Designing a minibinder against a GFA family protein

How does a small helical protein grip a surface that offers so few large hydrophobic side chains? This site, on a GFA family protein from Saccharospirillaceae, mixes charged residues with serines, cysteines and small nonpolar patches. Any polar group a binder covers gives up water and needs a partner in return.

Target sequence: MHNGNCLCGQVSYELNAEPDRIDLCHCSVCRKAHGSVLSAGASVPAGAFNILTGEALLHYFESSPGKRRYFCRNCGTHLFARTTANPDVVRLRVATLNTDLTHPVVKTLHLDSAPHWFADTVQYQVPPA

Starting binder, 63 residues: MSKEEYIEILENLMEEFEKNKDSEKAEKIREEAFKVMKEYKKDNPDDDELKELIIEVDIQLFS

The predicted pose of the binder on its target:
């Protein structure tokens, strides 16, 4: 159904579920983990998410007890996260998908934690037609 | 601990996180939420009643 990979292509995965919600998180942990103004994630069933290639290249950083943020150790791309308190769910980094999701609801989290240069100067999402 | 008590604790932790997410207190709140969720799963290994709340805590605190 869906597939994705890291920047170098060596870690690849499939997703046999359709996420109905994406969260754009601006908290400082997400910004540092991704080197970006936000993280775009979706909760998916662990049983629907499968690593197809490159599992040996996966490494993780434990940012909080039990929270593991997985990335490709060759190219640095963050792909997903897990928490040991909720092993049935994977937090997928949806920007790594090669396929489009079908009409998810997009929610913004912790926008007040975004850098001011982002929040104060980029106040449009889509220019009017 | 009752399921109502777990719900109240986790909801309070999400509220406290919203108030403190940019301070040194944020990691302590994350640690407490992890402990509470882990205790719930240990005490209720086959119960899915709080599944949606636990997913929301994961999203809000640990995204």
């Amino acid at each position: 159904m869906h597939n994705g990979n890291c920047l170098c292509g060596q870690v690849s995965y499939e997703l046999n579920a359709e996420p109905d919600r994406i969260d754009l998180c601006h908290c400082s942990v997400c910004r540092k983990a991704h080197g970006s103004v936000l993280s775009a994630g979706a909760s998916v069933p662990a049983g629907a998410f499968n690593i197809l290639t490159g599992e040996a290249l996966l490494h993780y950083f434990e940012s909080s007890p039990g929270k593991r943020r997985y990335f490709c150790r060759n190219c640095g791309t963050h792909l997903f996260a897990r928490t040991t308190a909720n092993p049935d769910v994977v937090r997928l980094r949806v920007a790594t998908l090669n396929t489009d999701l079908t009409h998810p609801v997009v929610k913004t989290l912790h926008l007040d934690s975004a850098p001011h240069w982002f929040a104060d100067t980029v106040q449009y999402q889509v220019p009017p037609a | 601990m009752s399921k109502e008590e777990y719900i109240e604790i986790l909801e309070n932790l999400m509220e406290e996180f919203e108030k403190n997410k940019d301070s040194e207190k944020a990691e302590k709140i994350r640690e407490e939420a992890f402990k509470v969720m882990k205790e719930y799963k240990k005490d209720n290994p086959d119960d899915d009643e709080l599944k949606e709340l636990i997913i929301e805590v994961d999203i809000q605190l640990f995204s």

Every structure and binding effect described here is predicted rather than measured. Each step mutates the best binder so far, called the baseline, and is compared with it.

1. Take E to W at position 56, where the binder's third helix forms a salt bridge with target R21. Would the variant bind better or worse than the baseline? Worse, by prediction. Tryptophan lies against R21 but cannot pair with its charge, which probably explains the loss. E56 stays.

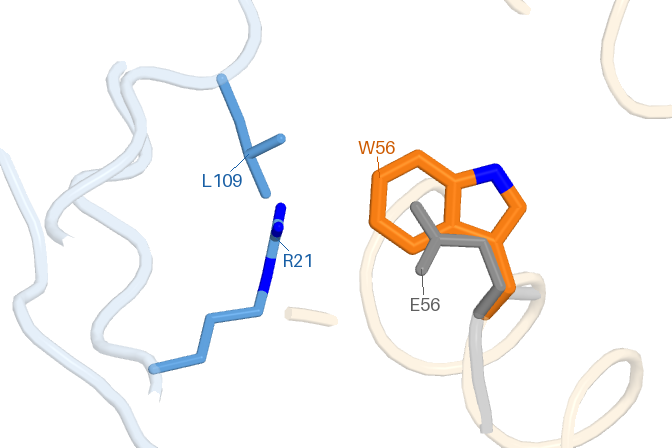
E to W at position 56, with the old side chain gray, the new one orange, and target R21 and L109 blue. These views use one predicted model apiece and draw its polar contacts as dashes; some don't hold up in repeat predictions, and the text doesn't count them.

2. Binder F62 rests against target S64 and K67, with backbone hydrogen bonds to K67 and R69. Which binds more strongly, the baseline or F to Y at position 62? Neither: their predictions look equivalent, and F62 stays. Tyrosine keeps the packing and the R69 bond but loses the K67 bond. Its hydroxyl seems to add nothing useful.

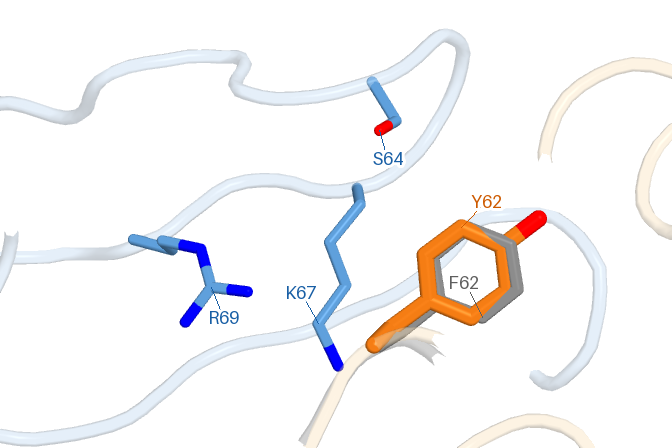
F to Y at position 62, beside target S64, K67 and R69.

3. In the binder's second helix, E31 leans on target P65. Does E to I at position 31 give a tighter hold? Seemingly not: the predicted grip loosens greatly, and E31 stays. The variant cannot be placed reliably on the target, so its contacts offer no explanation.

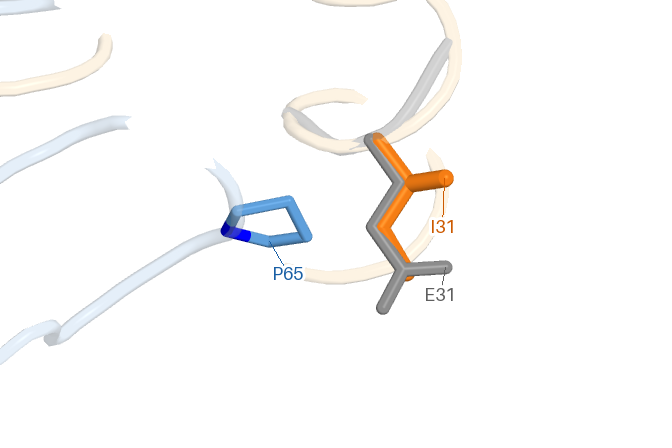
E to I at position 31 near target P65, with the variant laid onto the earlier design's pose.

4. Binder loop residue K21 touches and hydrogen-bonds to target H110, and forms a salt bridge with target D112. Does K to N at position 21 improve the fit? No, predicted binding worsens, and the baseline stands. Asparagine only grazes target S64, and binder M37 and F62 also lose contacts. The short polar side chain probably replaces neither lysine's packing nor its charge.

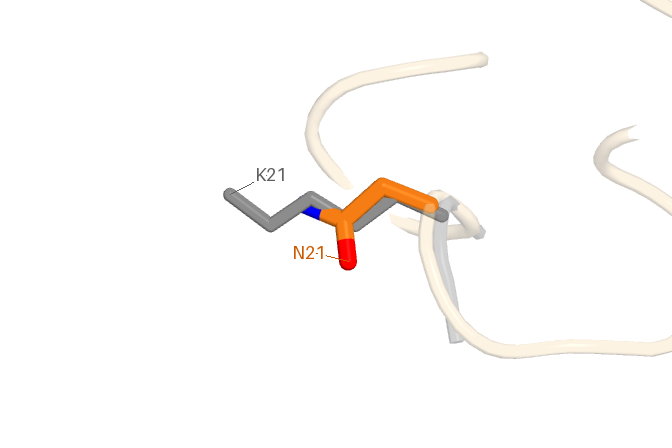
K to N at position 21, with the old binder laid onto the new pose and no target residue close enough to draw.

5. Binder K38, in the second helix, just brushes target A85. How would you characterise K to Y at position 38? Predicted binding improves, and Y38 joins the baseline. Tyrosine only skims target T84 and A85, while a backbone hydrogen bond to target K67 passes from binder F62 to S63. These small shifts do not clearly explain the gain.

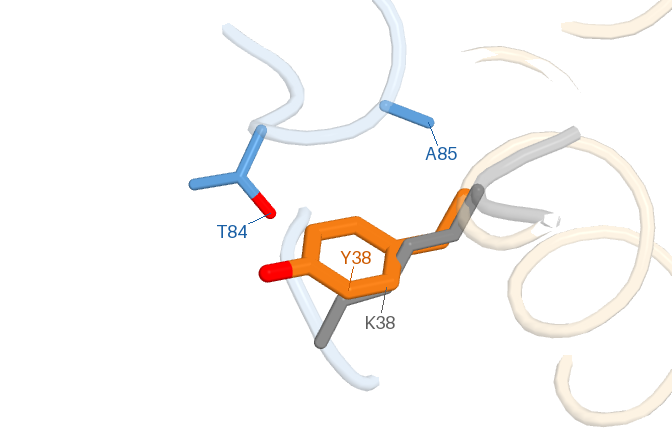
K to Y at position 38, beside target T84 and A85.

6. Binder I55, in the third helix, sits against target V89. Would I to T at position 55 bind better or worse? The prediction is worse, so I55 stays. Threonine hydrogen-bonds to target N86, and binder D58 gains bonds to target T83 and N86. Such bonds compete with water and apparently fail to repay the lost nonpolar contact.

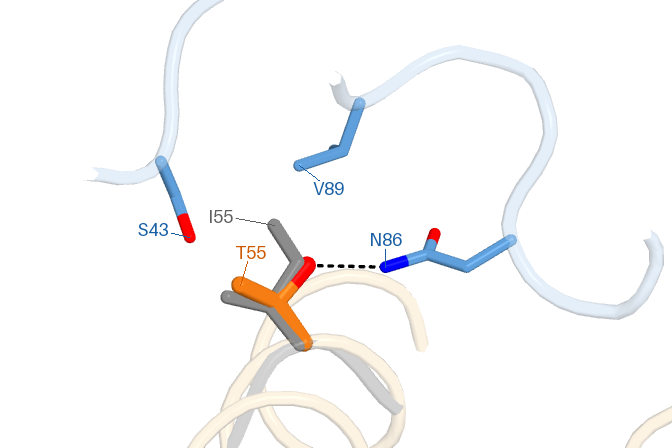
I to T at position 55, among target S43, N86 and V89.

7. Now pair D to H at position 22 with I to L at position 59. Binder D22 hydrogen-bonds to target S113, while binder I59 lies against target D23 and R91. Which binds more strongly, variant or baseline? The baseline, by a wide predicted margin, so both mutations are dropped. No dependable bound arrangement emerges, and neither mutation can be blamed alone.

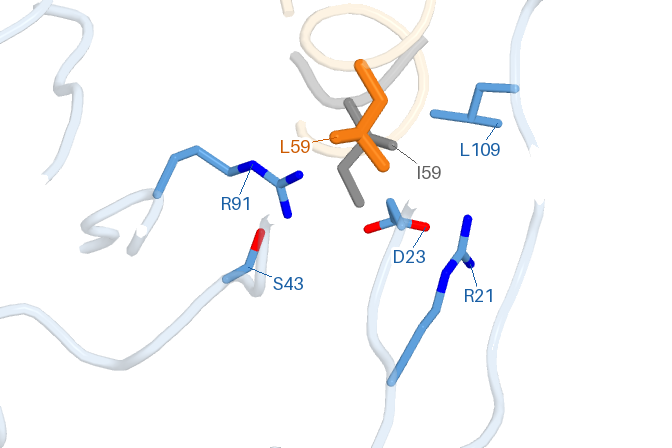
I to L at position 59, among target R21, D23, S43, R91 and L109.

8. Return to binder K21, with its contacts to target H110 and D112. Does K to V at position 21 hold the target more tightly? In the prediction it does, and V21 is carried forward. Valine nestles against target C27 and H110. Binder E18 gains a hydrogen bond to H110 and no longer crowds the like-charged D112, while binder D22 gains bonds to target S28. A compact nonpolar residue may let its neighbours settle well enough to outweigh the lost salt bridge.

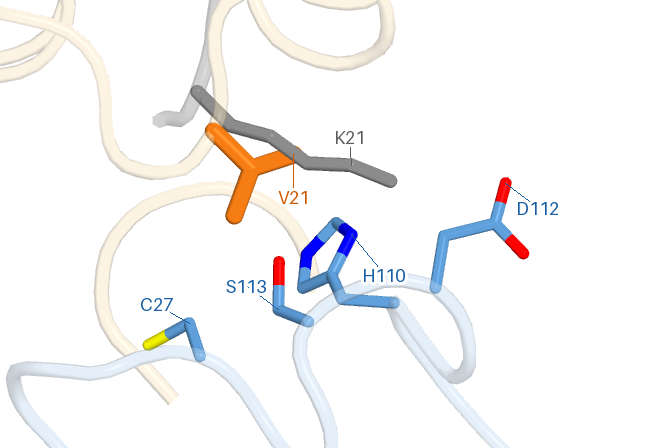
K to V at position 21, near target C27, H110, D112 and S113.

9. Consider D to E at position 22 with S to N at position 63. Binder D22 now hydrogen-bonds to target S28 and S113 and pairs with target R31. Binder S63 touches target C25 and bonds to target R91, with backbone bonds to K67 and R93. Do these mutations improve complementarity? Yes, predicted binding improves, and both enter the baseline. E22 keeps its hydrogen bonds and adds packing against S113, but loses the salt bridge. N63 loses the K67 bond but adds contact with target C30, a hydrogen bond to target S39 and a backbone bond to R91. Binder Y38 also settles onto target A85. Extra reach plausibly helps, though the credit cannot be divided.

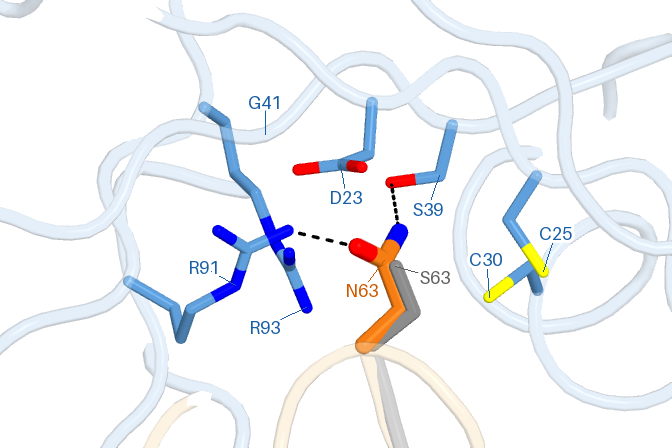
S to N at position 63, with target residues including C25, C30, S39, R91 and R93.

10. Binder I59 still lies against target D23 and R91. What outcome do you expect from I to T at position 59? Modelled binding is impaired, and I59 stays. Threonine touches the same partners, but binder D58 trades its salt bridge with target K67 for contact with target T83, and binder M37 and N63 lose contacts. The smaller, polar side chain may fill this space less well.

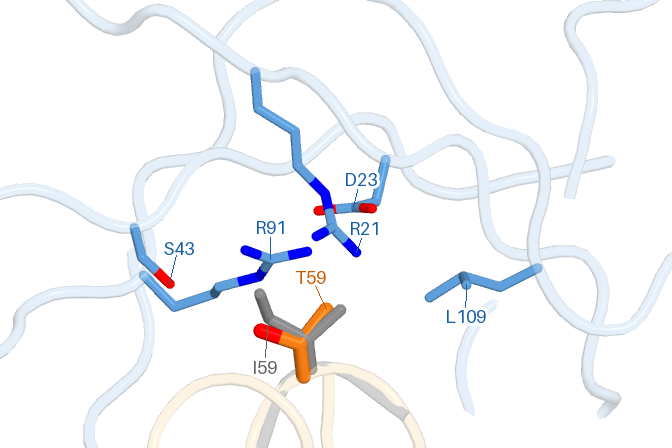
I to T at position 59, among target R21, D23, S43, R91 and L109.

11. Binder F34 spans target P65, G66 and A85. Would F to N at position 34 bind better or worse? Worse, as computed, so F34 remains. Asparagine hydrogen-bonds to the backbone of P65, but the ring's packing disappears, as does that of binder Y38 against A85. These target loops seem to prefer a broad nonpolar face.

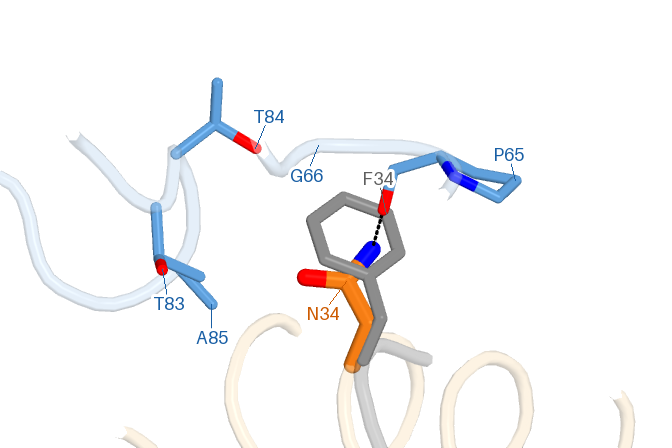
F to N at position 34, near target P65, G66, T83, T84 and A85.

12. Binder R30 makes only glancing contact with target C27, V29 and S64. Rank R to T at position 30 against the baseline: which is stronger? The baseline is predicted to be far stronger, and it stands. Threonine grazes only S64. Binder E27 loses its hydrogen bond to S64, binder Y38 its packing and binder D58 its salt bridge, despite new contacts at target T83 and K67. Arginine may support the surrounding interface indirectly.

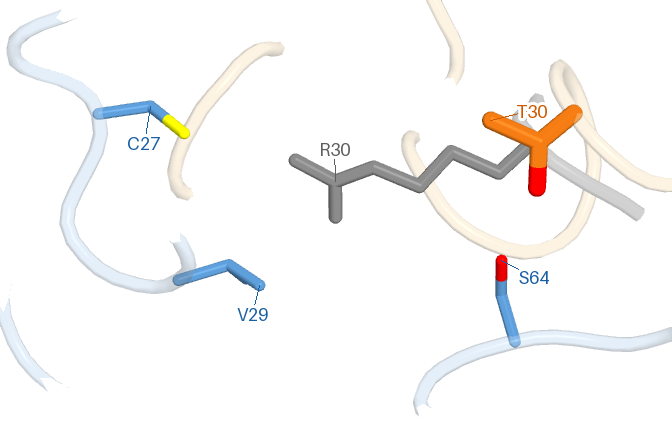
R to T at position 30, near target C27, V29 and S64.

13. Binder N63 touches target C25 and C30 and bonds to target S39, R91 and R93. Does N to Q at position 63 tighten the hold? Apparently not: the modelled grip loosens, and N63 stays. Glutamine retains the packing and backbone bonds but loses the side-chain bonds to S39 and R91, while binder M37 and Y38 ease off target A85. An extra methylene probably carries the amide out of position.

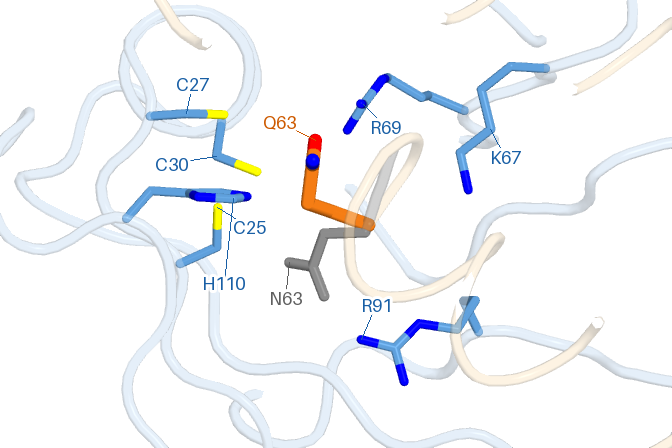
N to Q at position 63, with target residues including C25, C30 and R91.

14. Binder D58 forms a salt bridge with target K67. Does D to E at position 58 make a better match? No, computed binding worsens, so D58 remains. Glutamate instead touches and hydrogen-bonds to target T83 and N86. Binder I59 and N63 lose contacts with target R91, and binder M37 leaves target A85. With the charge unchanged, length is the likely problem.

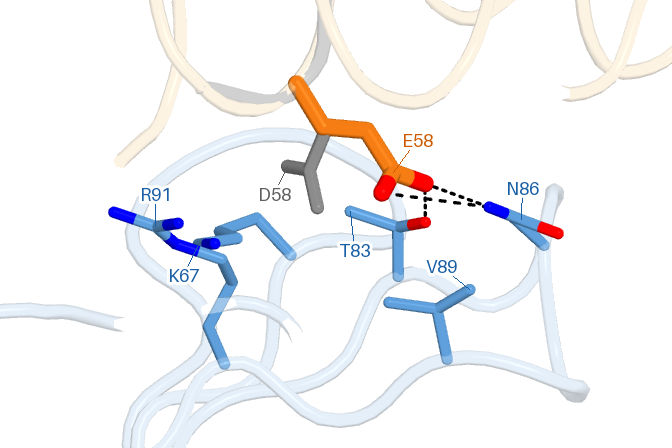
D to E at position 58, among target K67, T83, N86, V89 and R91.

15. Binder V21 rests on target H110, and binder Y38 on target A85. What comes of V to Y at position 21 together with Y to M at position 38? Predicted binding is impaired, and neither is kept. Y21 meets target C27 and H110, and binder M38 and K41 touch A85, but binder N63 loses its backbone bond to target R91. The contacts do not reveal which mutation is responsible.

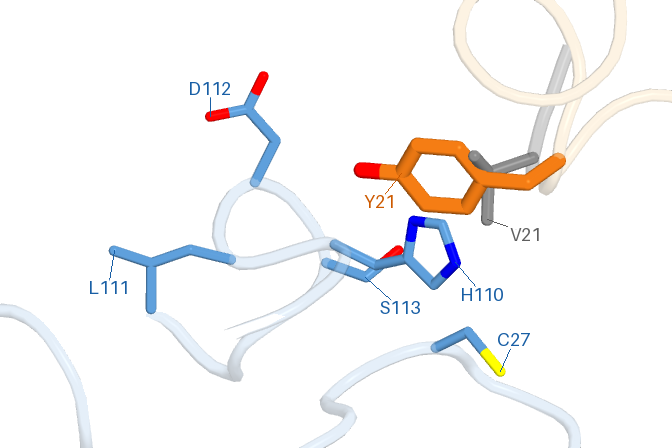
V to Y at position 21, near target C27, H110, L111, D112 and S113.

16. Combine F to T at position 34 with I to T at position 55. Binder F34 covers target P65, G66 and A85, and binder I55 meets target V89. Better or worse than the baseline? The pair is predicted to be worse and is dropped. T34 scarcely reaches P65, while T55 hydrogen-bonds to target N86 and binder Y38 to target T84. Lost packing is the likely cost, consistent with steps 6 and 11.

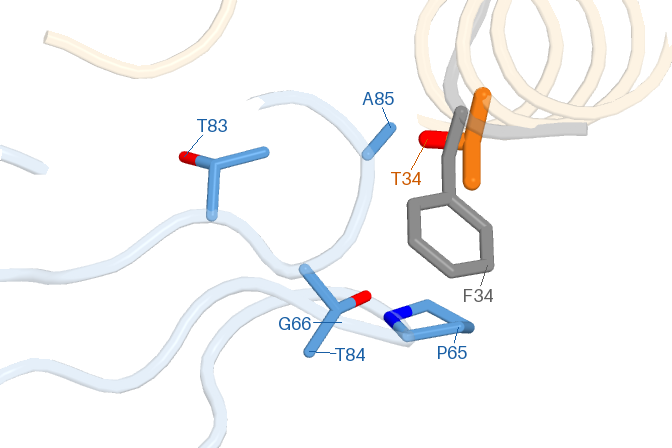
F to T at position 34, near target P65, G66, T83, T84 and A85.

17. Binder V21 lies against target H110. Does V to Q at position 21 grip more tightly? Seemingly not: the predicted hold is much weaker, and V21 stays. Glutamine still touches H110 and hydrogen-bonds to it and to target S113, while binder N63 trades a backbone bond with target R91 for one with K67. Stripping water from the amide may be costly, but the contacts hardly explain so large a loss.

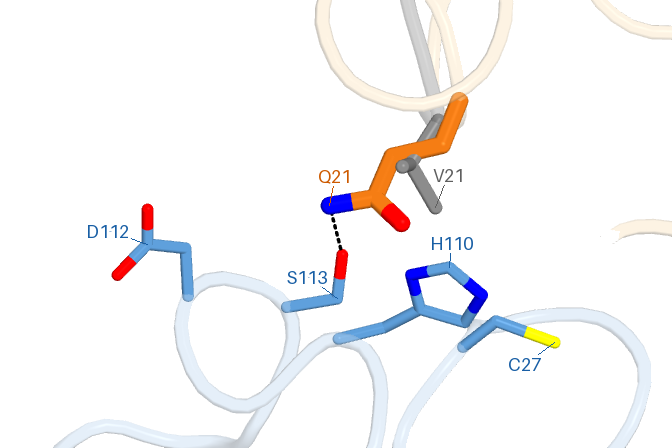
V to Q at position 21, near target C27, H110, D112 and S113.

The best design is the baseline from step 9, carrying K to V at position 21, D to E at position 22, K to Y at position 38 and S to N at position 63. It is predicted to bind far better than the start, and its interface is modelled with confidence.

Final sequence: MSKEEYIEILENLMEEFEKNVESEKAEKIREEAFKVMYEYKKDNPDDDELKELIIEVDIQLFN

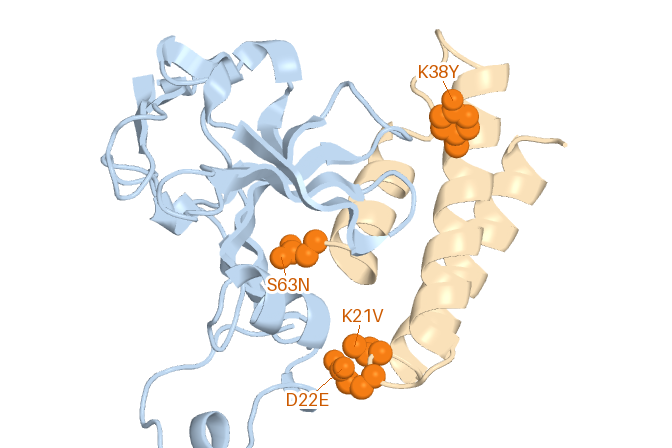
The whole final complex, with the target pale blue, the binder pale orange and side chains that differ from the start as orange spheres.

So what does this target want? In the binder's loop, the predictions favor compact, nonpolar V21 against target H110 over lysine or either amide. They favor E22 and N63, tested as a pair, with the acid reaching target S28 and S113 and the amide reaching target S39 and R91.

Along the binder's helices, they favor aromatic F34 and Y38 near target A85, hydrophobic I55 against target V89, and I59 against target D23 and R91. Binder position 62 accepts phenylalanine or tyrosine. Acids suit the target's basic residues, with binder E56 facing R21 and the shorter D58 facing K67. Binder R30 and E31 are worth keeping despite their modest contacts.

The predictions discourage trading nonpolar packing for small polar side chains, breaking the salt bridges at positions 56 and 58, and lengthening D58 or N63. A new hydrogen bond is not enough to expect tighter binding, so always ask what is given up to make it.